The binder covers a largely helical surface near the C-terminus of a thioredoxin-related protein from Flavobacteriaceae. Leucine, valine and tyrosine side chains lie there among lysines, an arginine and several acidic groups, some of them on the target's final few residues. The binder is a 66-residue minibinder that meets this surface with its first and third helices and an N-terminal loop.

Target sequence: MRSALLFIGFLFLWSSSLSAQVLFETSLKEAFKKAKEQNKIVFVEYYNSDCPVCKRLGDLLRNDSLVAAYYNKNFINYAMNTNGSLADEDNTFISESNLHFESVPVLLFFDKNKEFLHHSGVNVDAEHLINEGKKAKHPDFRTSGLKAKYDKGDRSVKTLYAYCDLLLVNKNEAMLKKVSQELFESFKKEELPTKKSYIVLKQVVISPENGFFQYWMAHLDDLKGFETGYKAGTEKSYLEKIVLNELRDPNIKNWSTTKKEQFKSYILKLNITDQPEVYFE

Starting binder: KYSFGPGVTPQDELDFFLKILRRFLKRRRPGLSPEDVQAIMNEFRDAFNAAESYDEAIDVFKRFLK

Modelled complex:
């Protein structure tokens, strides 16, 4: 019995010192406590256990020794599973951080004082995870610094797109509409028919007044072939999403005749229905 | 797994589409009984809730509006 306890204890210590997986804390409270004690950033994996991309990310975090070495050294790690119910503390923390996610998984980074540092979508490979961790540690590359870059006059496509993504996450729709239009104005004409333009439409365009929306509405026959493994016409759903979202306006009866006719045209062009009048009754 | 737009829940989207579908049925198929209208509405609800992406949900909606 005493020898069996020593073997169990030895295996536990051996496993902890040679872990090939990212080690996660059991609560957000404990994660920030350790982060203060160790002067470390808190990494949060924000995911849904039913999501196929999230399952592949989980496999990477459990099995890739380079990711594990980097994350265990540099961060206190925590995971929030949105399938079922989050702990009340986790829900409150994300809401108070003004973070709102339309999709999962998301990589999140906070300093030891609970201040937001960085967020990223996920390409499930070790290089991407390590690079995003490096960005979170670097004041010049983390997404919490994008507003300051913009305010200082940075209007590069890279900064504008990244700032649009942050504004979407913060639900700052007024600023998102402004900055996404500036992003459109920064595109060269020859870039508009490309996948790069489609990705901007897909990810950060929320208004039919936006130049990317207007461009693709005028070039519907070219809005194809950008999604692998999806049925033909999937790309048009992002235009449909924008149009249908506007049509939910509770004040739609107060729209001008010009605006109503414009949206009837959008409904017909997108083949949503042949009776667009049903939206304006 | 997928979103209908900023601040829009799946239930909000479903409620909106059911409203539009009811108006459409009244225009296109005015002879339907209230029971027949409700059956079509229930069929739509079931198909919409079964969709696994926004694209699939919109295709369901477009199919019922034809």
């Amino acid at each position: 019995m005493r020898s069996a306890l020593l073997f169990i204890g030895f295996l536990f210590l051996w496993s902890s010192s040679l872990s090939a997986q990212v080690l996660f804390e059991t609560s957000l409270k404990e994660a920030f406590k350790k982060a203060k004690e160790q002067n470390k950033i808190v990494f949060v994996e924000y995911y849904n256990s039913d999501c196929p991309v999230c399952k592949r990310l989980g496999d990477l975090l459990r099995n890739d020794s380079l990711v594990a070495a980097y994350y265990n050294k540099n961060f206190i790690n925590y995971a929030m599973n949105t399938n079922g119910s989050l702990a009340d503390e986790d829900n409150t923390f994300i809401s108070e951080s003004n973070l709102h996610f339309e999709s999962v998984p998301v990589l999140l980074f906070f300093d030891k004082n609970k201040e937001f540092l960085h967020h990223s979508g996920v390409n499930v490979d070790a290089e991407h995870l390590i690079n995003e961790g490096k960005k979170a540690k670097h004041p010049d590359f983390r997404t919490s610094g994008l507003k300051a870059k913009y305010d200082k006059g940075d209007r590069s496509v890279k900064t504008l797109y990244a700032y649009c993504d942050l504004l979407l996450v913060n639900k700052n729709e007024a600023m998102l509409k402004k900055v996404s239009q500036e992003l459109f104005e920064s595109f060269k004409k020859e870039e508009l028919p490309t996948k790069k333009s489609y990705i901007v439409l897909k990810q950060v365009v929320i208004s039919p007044e936006n130049g990317f929306f207007q461009y693709w509405m005028a070039h519907l026959d070219d809005l194809k072939g950008f999604e692998t493994g999806y049925k033909a016409g999937t790309e048009k759903s992002y235009l449909e999403k924008i149009v249908l979202n506007e049509l939910r306006d509770p004040n739609i009866k107060n729209w001008s005749t010009t605006k109503k006719e414009q949206f009837k045209s959008y409904i017909l062009k997108l083949n949503i229905t042949d009776q667009p009048e049903v939206y304006f009754e | 797994k997928y979103s209908f737009g900023p601040g829009v829940t799946p239930q909000d989207e479903l409620d909106f589409f059911l409203k539009i579908l009811r108006r459409f049925l009244k225009r296109r198929r005015p002879g339907l009984s209230p029971e027949d209208v409700q059956a079509i509405m229930n069929e739509f609800r079931d198909a919409f809730n079964a969709a696994e992406s926004y694209d699939e949900a919109i295709d369901v909606f477009k199919r019922f509006l034809k």

All structures and effects on binding described here are computed, not measured. Each variant is compared with the parent sequence, meaning the best design up to that point. Residues numbered up to 66 are the binder's, and all those with higher numbers are the target's.

## Variant 1: R23->E

When it comes to R23->E, predicted binding gets far worse. In helix 1, R23 donates a hydrogen bond to the backbone of target V278 and rests against V278 and E281. Glutamate retains only the contact with V278, and binder I20 loses its own contact with that valine. A carboxylate cannot donate the hydrogen bond and is probably repelled by the target's acidic end.

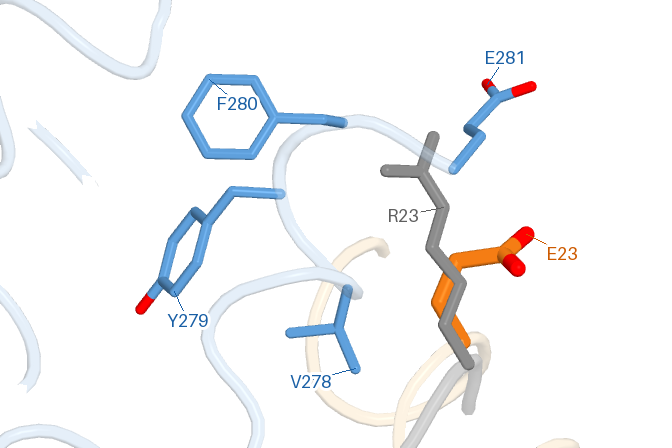
R23->E beside target V278 and E281, with the old side chain in gray, the new one in orange and target residues in blue. Only one of the repeated predictions is pictured each time, with dashes for its possible hydrogen bonds; the text follows the consensus of the predictions, so the two can differ.

## Variant 2: R23->N

For R23->N, modelled binding deteriorates relative to the parent sequence. Asparagine preserves both the hydrogen bond and the packing at target V278 but no longer reaches E281. The hydrogen bond alone thus appears insufficient, although a neutral amide costs less than glutamate does.

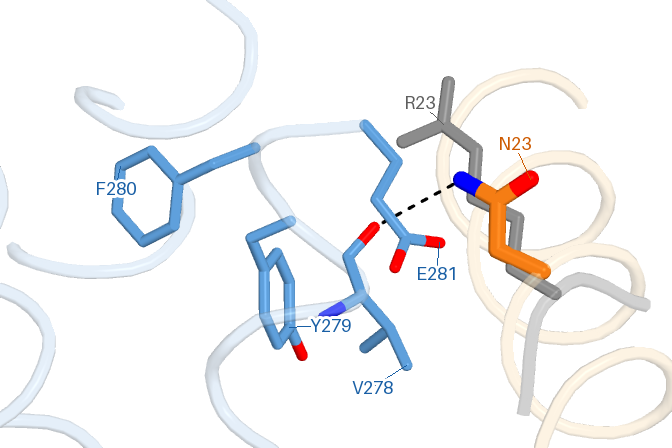
R23->N with target residues V278 through E281.

## Variant 3: I58->V

With I58->V, the predicted complex seems about as tightly bound as before. I58, in helix 3, lies against target E240, whereas the smaller valine only grazes E240 and L244. The site apparently tolerates a slightly shorter nonpolar side chain, and the parent sequence keeps isoleucine.

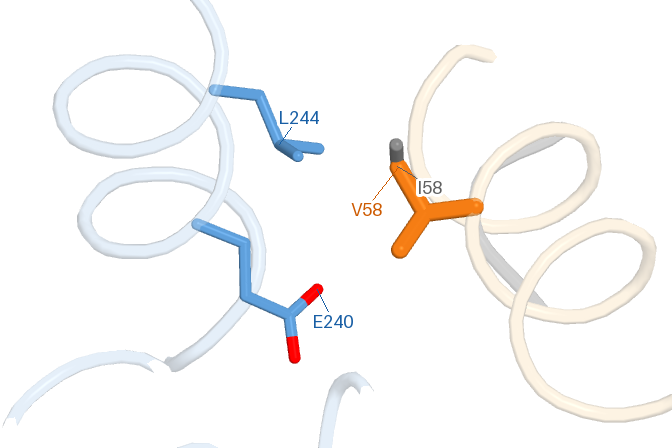
I58->V beside target E240 and L244.

## Variant 4: K66->Q

If K66->Q is made, computed binding stays about where it was. The binder's last residue hardly reaches target N271, and glutamine only brushes N271, I272 and T273. Neither side chain seems to contribute much from this peripheral position, and the swap is not retained.

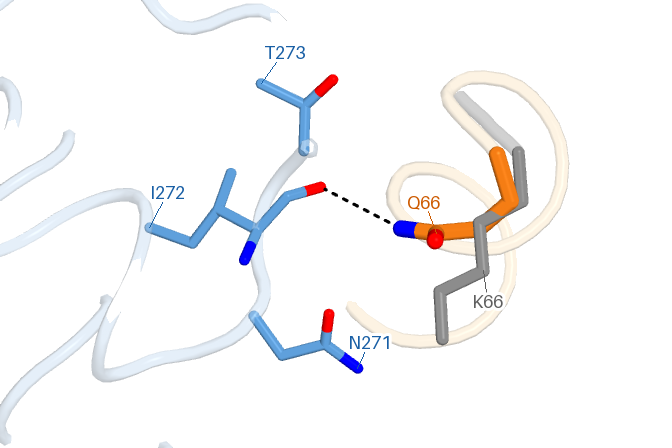
K66->Q near target N271, I272 and T273.

## Variant 5: E13->D/I20->E

In the case of E13->D/I20->E, predicted binding suffers badly. In helix 1 of the parent sequence, E13 forms a salt bridge with target R248, and I20 sits on V278 and Y279. The variant cannot be placed reliably on the target, so its contacts are unknown. Putting a charge against nonpolar side chains is a plausible cause, but its effect cannot be separated from the shortening at position 13.

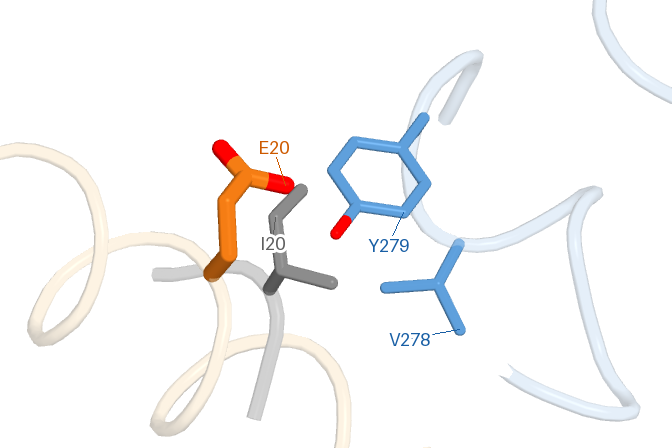
I20->E with target V278 and Y279.

## Variant 6: R23->D

As for R23->D, binding is predicted to get much worse. Aspartate gives up arginine's contacts with target V278 and E281 and finds no lasting partner. Nearby, binder R28 trades its salt bridge with D274 for one with E277, while S3 and D55 lose packing elsewhere. Both acids fare worse than asparagine, which supports charge repulsion as part of the penalty.

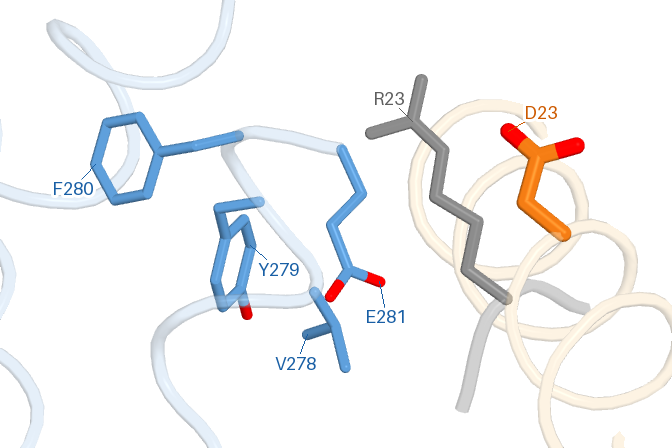
R23->D with target V278, Y279, F280 and E281.

## Variant 7: R27->H

For R27->H, modelled binding remains essentially unchanged. The salt bridge from this helix 1 arginine to target E281 gives way to a hydrogen bond and packing between histidine and the same glutamate. One polar interaction apparently substitutes for another, and R27 stays in the parent sequence.

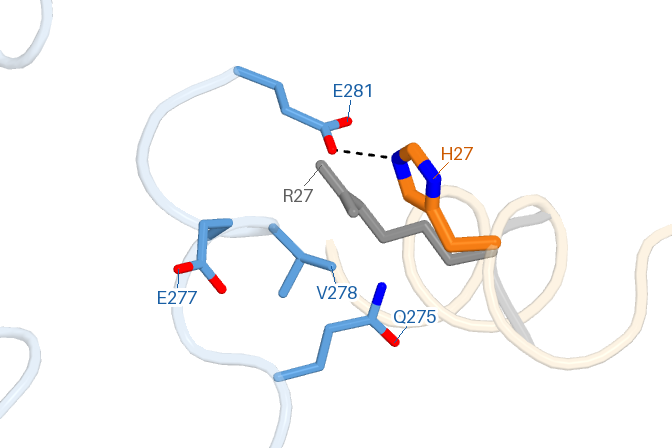
R27->H among target Q275, E277, V278 and E281.

## Variant 8: F17->M/D55->S

With F17->M/D55->S, the predicted complex seems more tightly bound, and both swaps enter the parent sequence. F17 in helix 1 leans on target L244, but methionine holds no consistent contact. D55 in helix 3 rests on T234, while serine only skims K231, T234 and S237. These lighter contacts do not explain the gain, and neither swap can be credited alone.

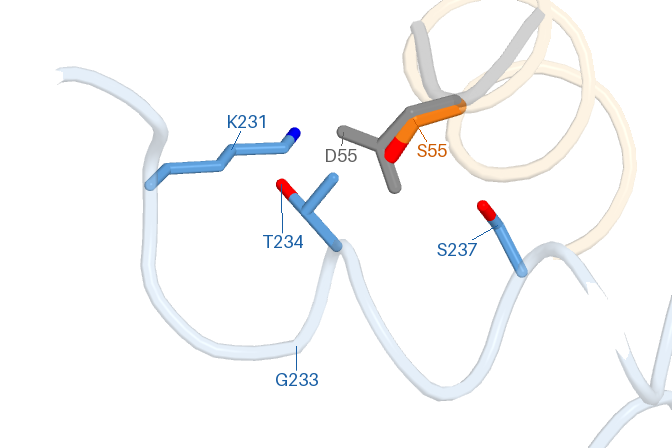
D55->S near target K231, T234 and S237.

## Variant 9: F16->V/I20->S

If F16->V/I20->S is introduced, computed binding goes down sharply. F16 spans target L247, R248 and Y279, whereas valine meets L244 and R248. Serine at position 20 keeps isoleucine's contact with Y279 but not with V278. The binder shifts, gaining contacts through F24 and R27 but losing the hydrogen bonds from S3 to E102 and from R23 to V278. Shrinking two neighboring hydrophobic side chains probably unseats helix 1, though the share of each is unknown.

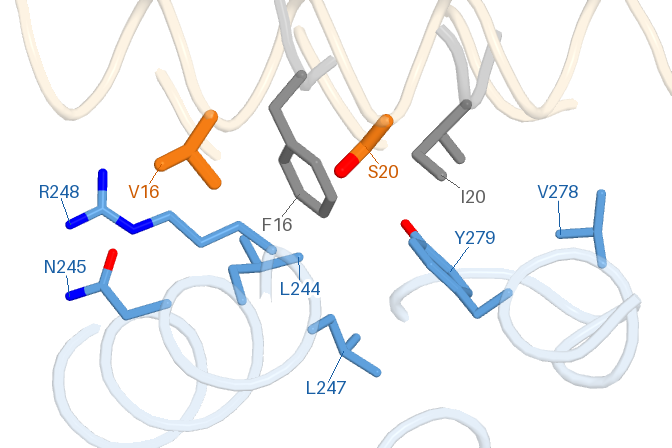
F16->V/I20->S facing target L244, L247, R248, V278 and Y279.

## Variant 10: F16->Y/L65->W

In the case of F16->Y/L65->W, predicted binding suffers heavily. Tyrosine still meets target R248 and Y279 but loses L247. In helix 3, L65 touches T273 and makes a backbone hydrogen bond to it; tryptophan covers I272 and T273 and bonds to the I272 backbone instead. Binder S3 loses its hydrogen bond to E102, and F61 leaves Y279. The added hydroxyl, the bulky indole or both may fit poorly.

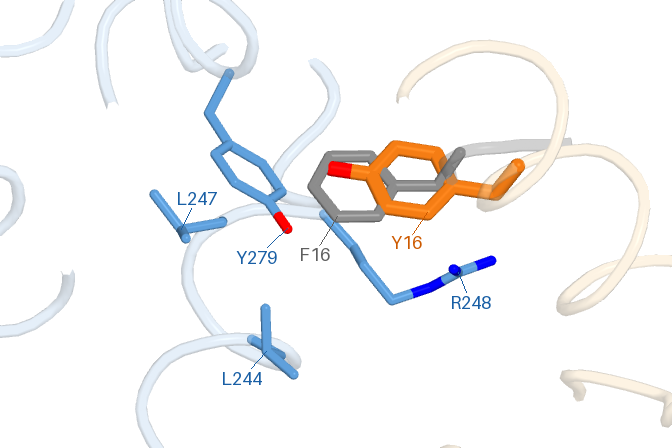
F16->Y beside target L244, L247, R248 and Y279.

## Variant 11: L65->M

When it comes to L65->M, predicted binding gets better, and the swap is carried forward. Methionine lies against target T273 as leucine does, although the backbone hydrogen bond disappears, as does the contact of binder F61 with Y279. A flexible, unbranched side chain may settle more easily against this target loop, but no new contact accounts for the improvement.

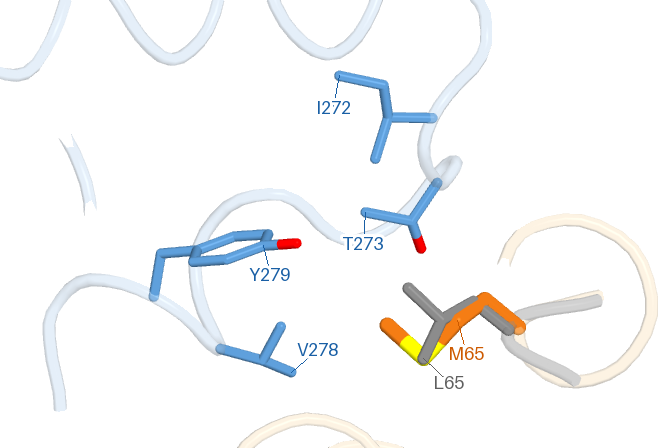
L65->M with target I272, T273, V278 and Y279.

## Variant 12: E13->M

For E13->M, modelled binding improves, and methionine joins the parent sequence. The salt bridge to target R248 is replaced by packing against L244, N245 and R248. The binder's loop also engages differently: F4 now meets K241, and P6 meets L168 and I206, while S3, V8 and I20 each give up a contact. Exposed salt bridges often yield little because water competes for both charges, so nonpolar coverage of this target helix may be worth more.

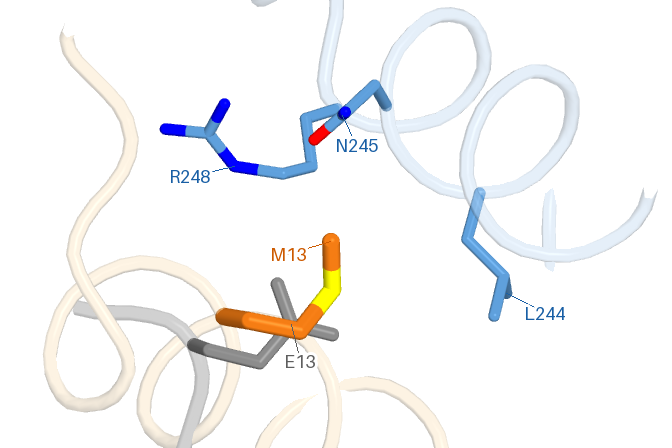
E13->M beside target L244, N245 and R248.

## Variant 13: R23->Y

With R23->Y, the predicted complex seems about as tightly bound, and arginine is kept. Tyrosine lies along target V278 and E281 and hydrogen-bonds to E281 instead of the V278 backbone. Binder R28 leaves D274 and takes over the salt bridge to E281 from R27. A positive charge at position 23 therefore looks dispensable, provided the side chain can donate a hydrogen bond and span both target residues.

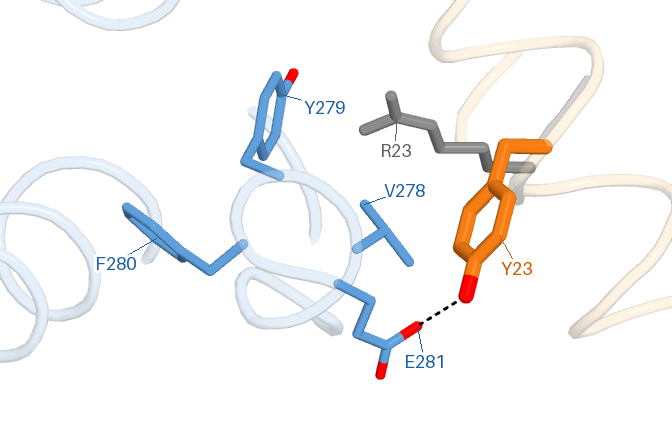
R23->Y alongside target residues V278 through E281.

## Variant 14: D59->W/K62->V

If D59->W/K62->V is made in helix 3, computed binding stays roughly level. Tryptophan replaces the salt bridge to target K231 with packing and removes a negative charge near E240. Valine keeps lysine's contact with I272 but loses its salt bridge to E240 and its hydrogen bond to the L270 backbone. Gains and losses may cancel, or these polar links may matter little. Neither swap is retained.

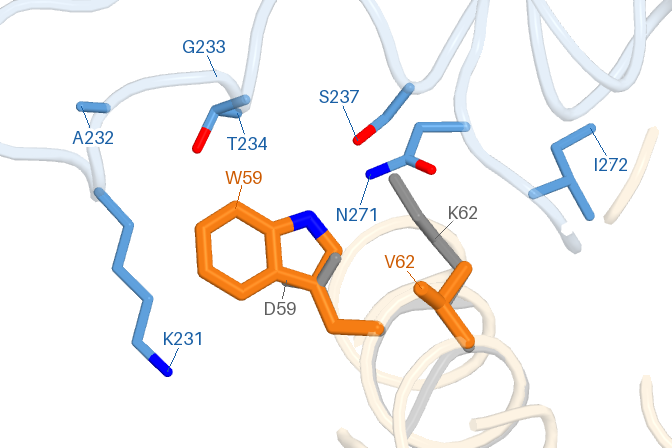
D59->W/K62->V near target K231, T234, S237, N271 and I272.

## Variant 15: V8->E/I58->Q

In the case of V8->E/I58->Q, predicted binding suffers greatly. Loop residue V8 scarcely reaches target N245 and R248, whereas glutamate forms a salt bridge with R248. I58, which in this parent sequence nestles against E240, K241 and L244, becomes a glutamine with only a hydrogen bond to E240. Binder I20 regains V278, but F4 loses K241 and M13 loses L244 and N245. The new polar links probably fail to repay the lost packing, although neither swap is tested alone.

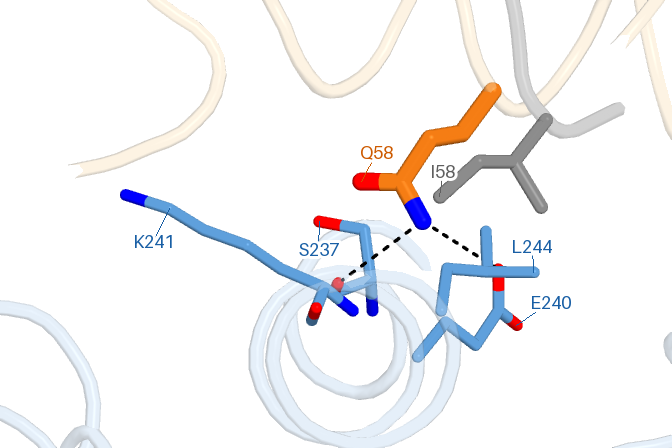
I58->Q among target S237, E240, K241 and L244.

## The resulting design

The best design is variant 12, which carries E13->M/F17->M/D55->S/L65->M. It is predicted to bind far better than the starting binder, and its interface is modelled with confidence.

Final binder: KYSFGPGVTPQDMLDFMLKILRRFLKRRRPGLSPEDVQAIMNEFRDAFNAAESYSEAIDVFKRFMK

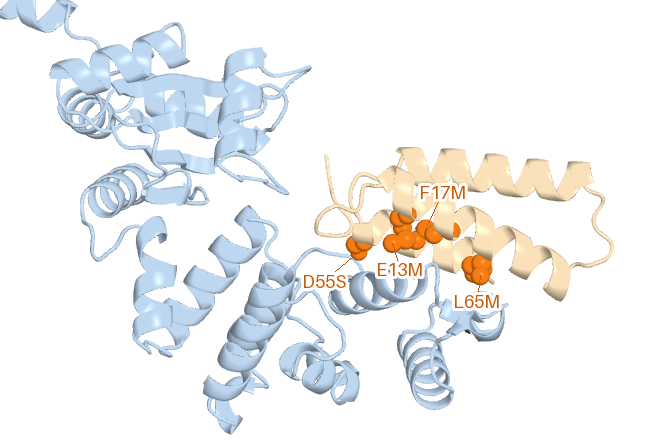
The whole final complex, with the target in pale blue, the binder in pale orange and the side chains that differ from the start as orange spheres.

The predictions favor a nonpolar center, with binder M13, F16, I20 and I58 covering the target around L244, L247, R248 and Y279. Methionine is preferred to glutamate at position 13 and to leucine at 65, while M17 and S55 are supported only as a pair. Valine is tolerated at 58. Variants that make position 20 or 58 polar, or replace F16, all fare much worse, so such swaps are best avoided, though each comes with a second change.

At the target's acidic end, the predictions favor a long hydrogen-bond donor at binder position 23, either arginine or tyrosine, that reaches both V278 and E281. A short amide is disfavored there, and an acid much more so. Positions 27 and 66, and the pair 59 and 62, accept the alternatives tried, which suggests that preserving the central packing matters more than keeping every salt bridge around it.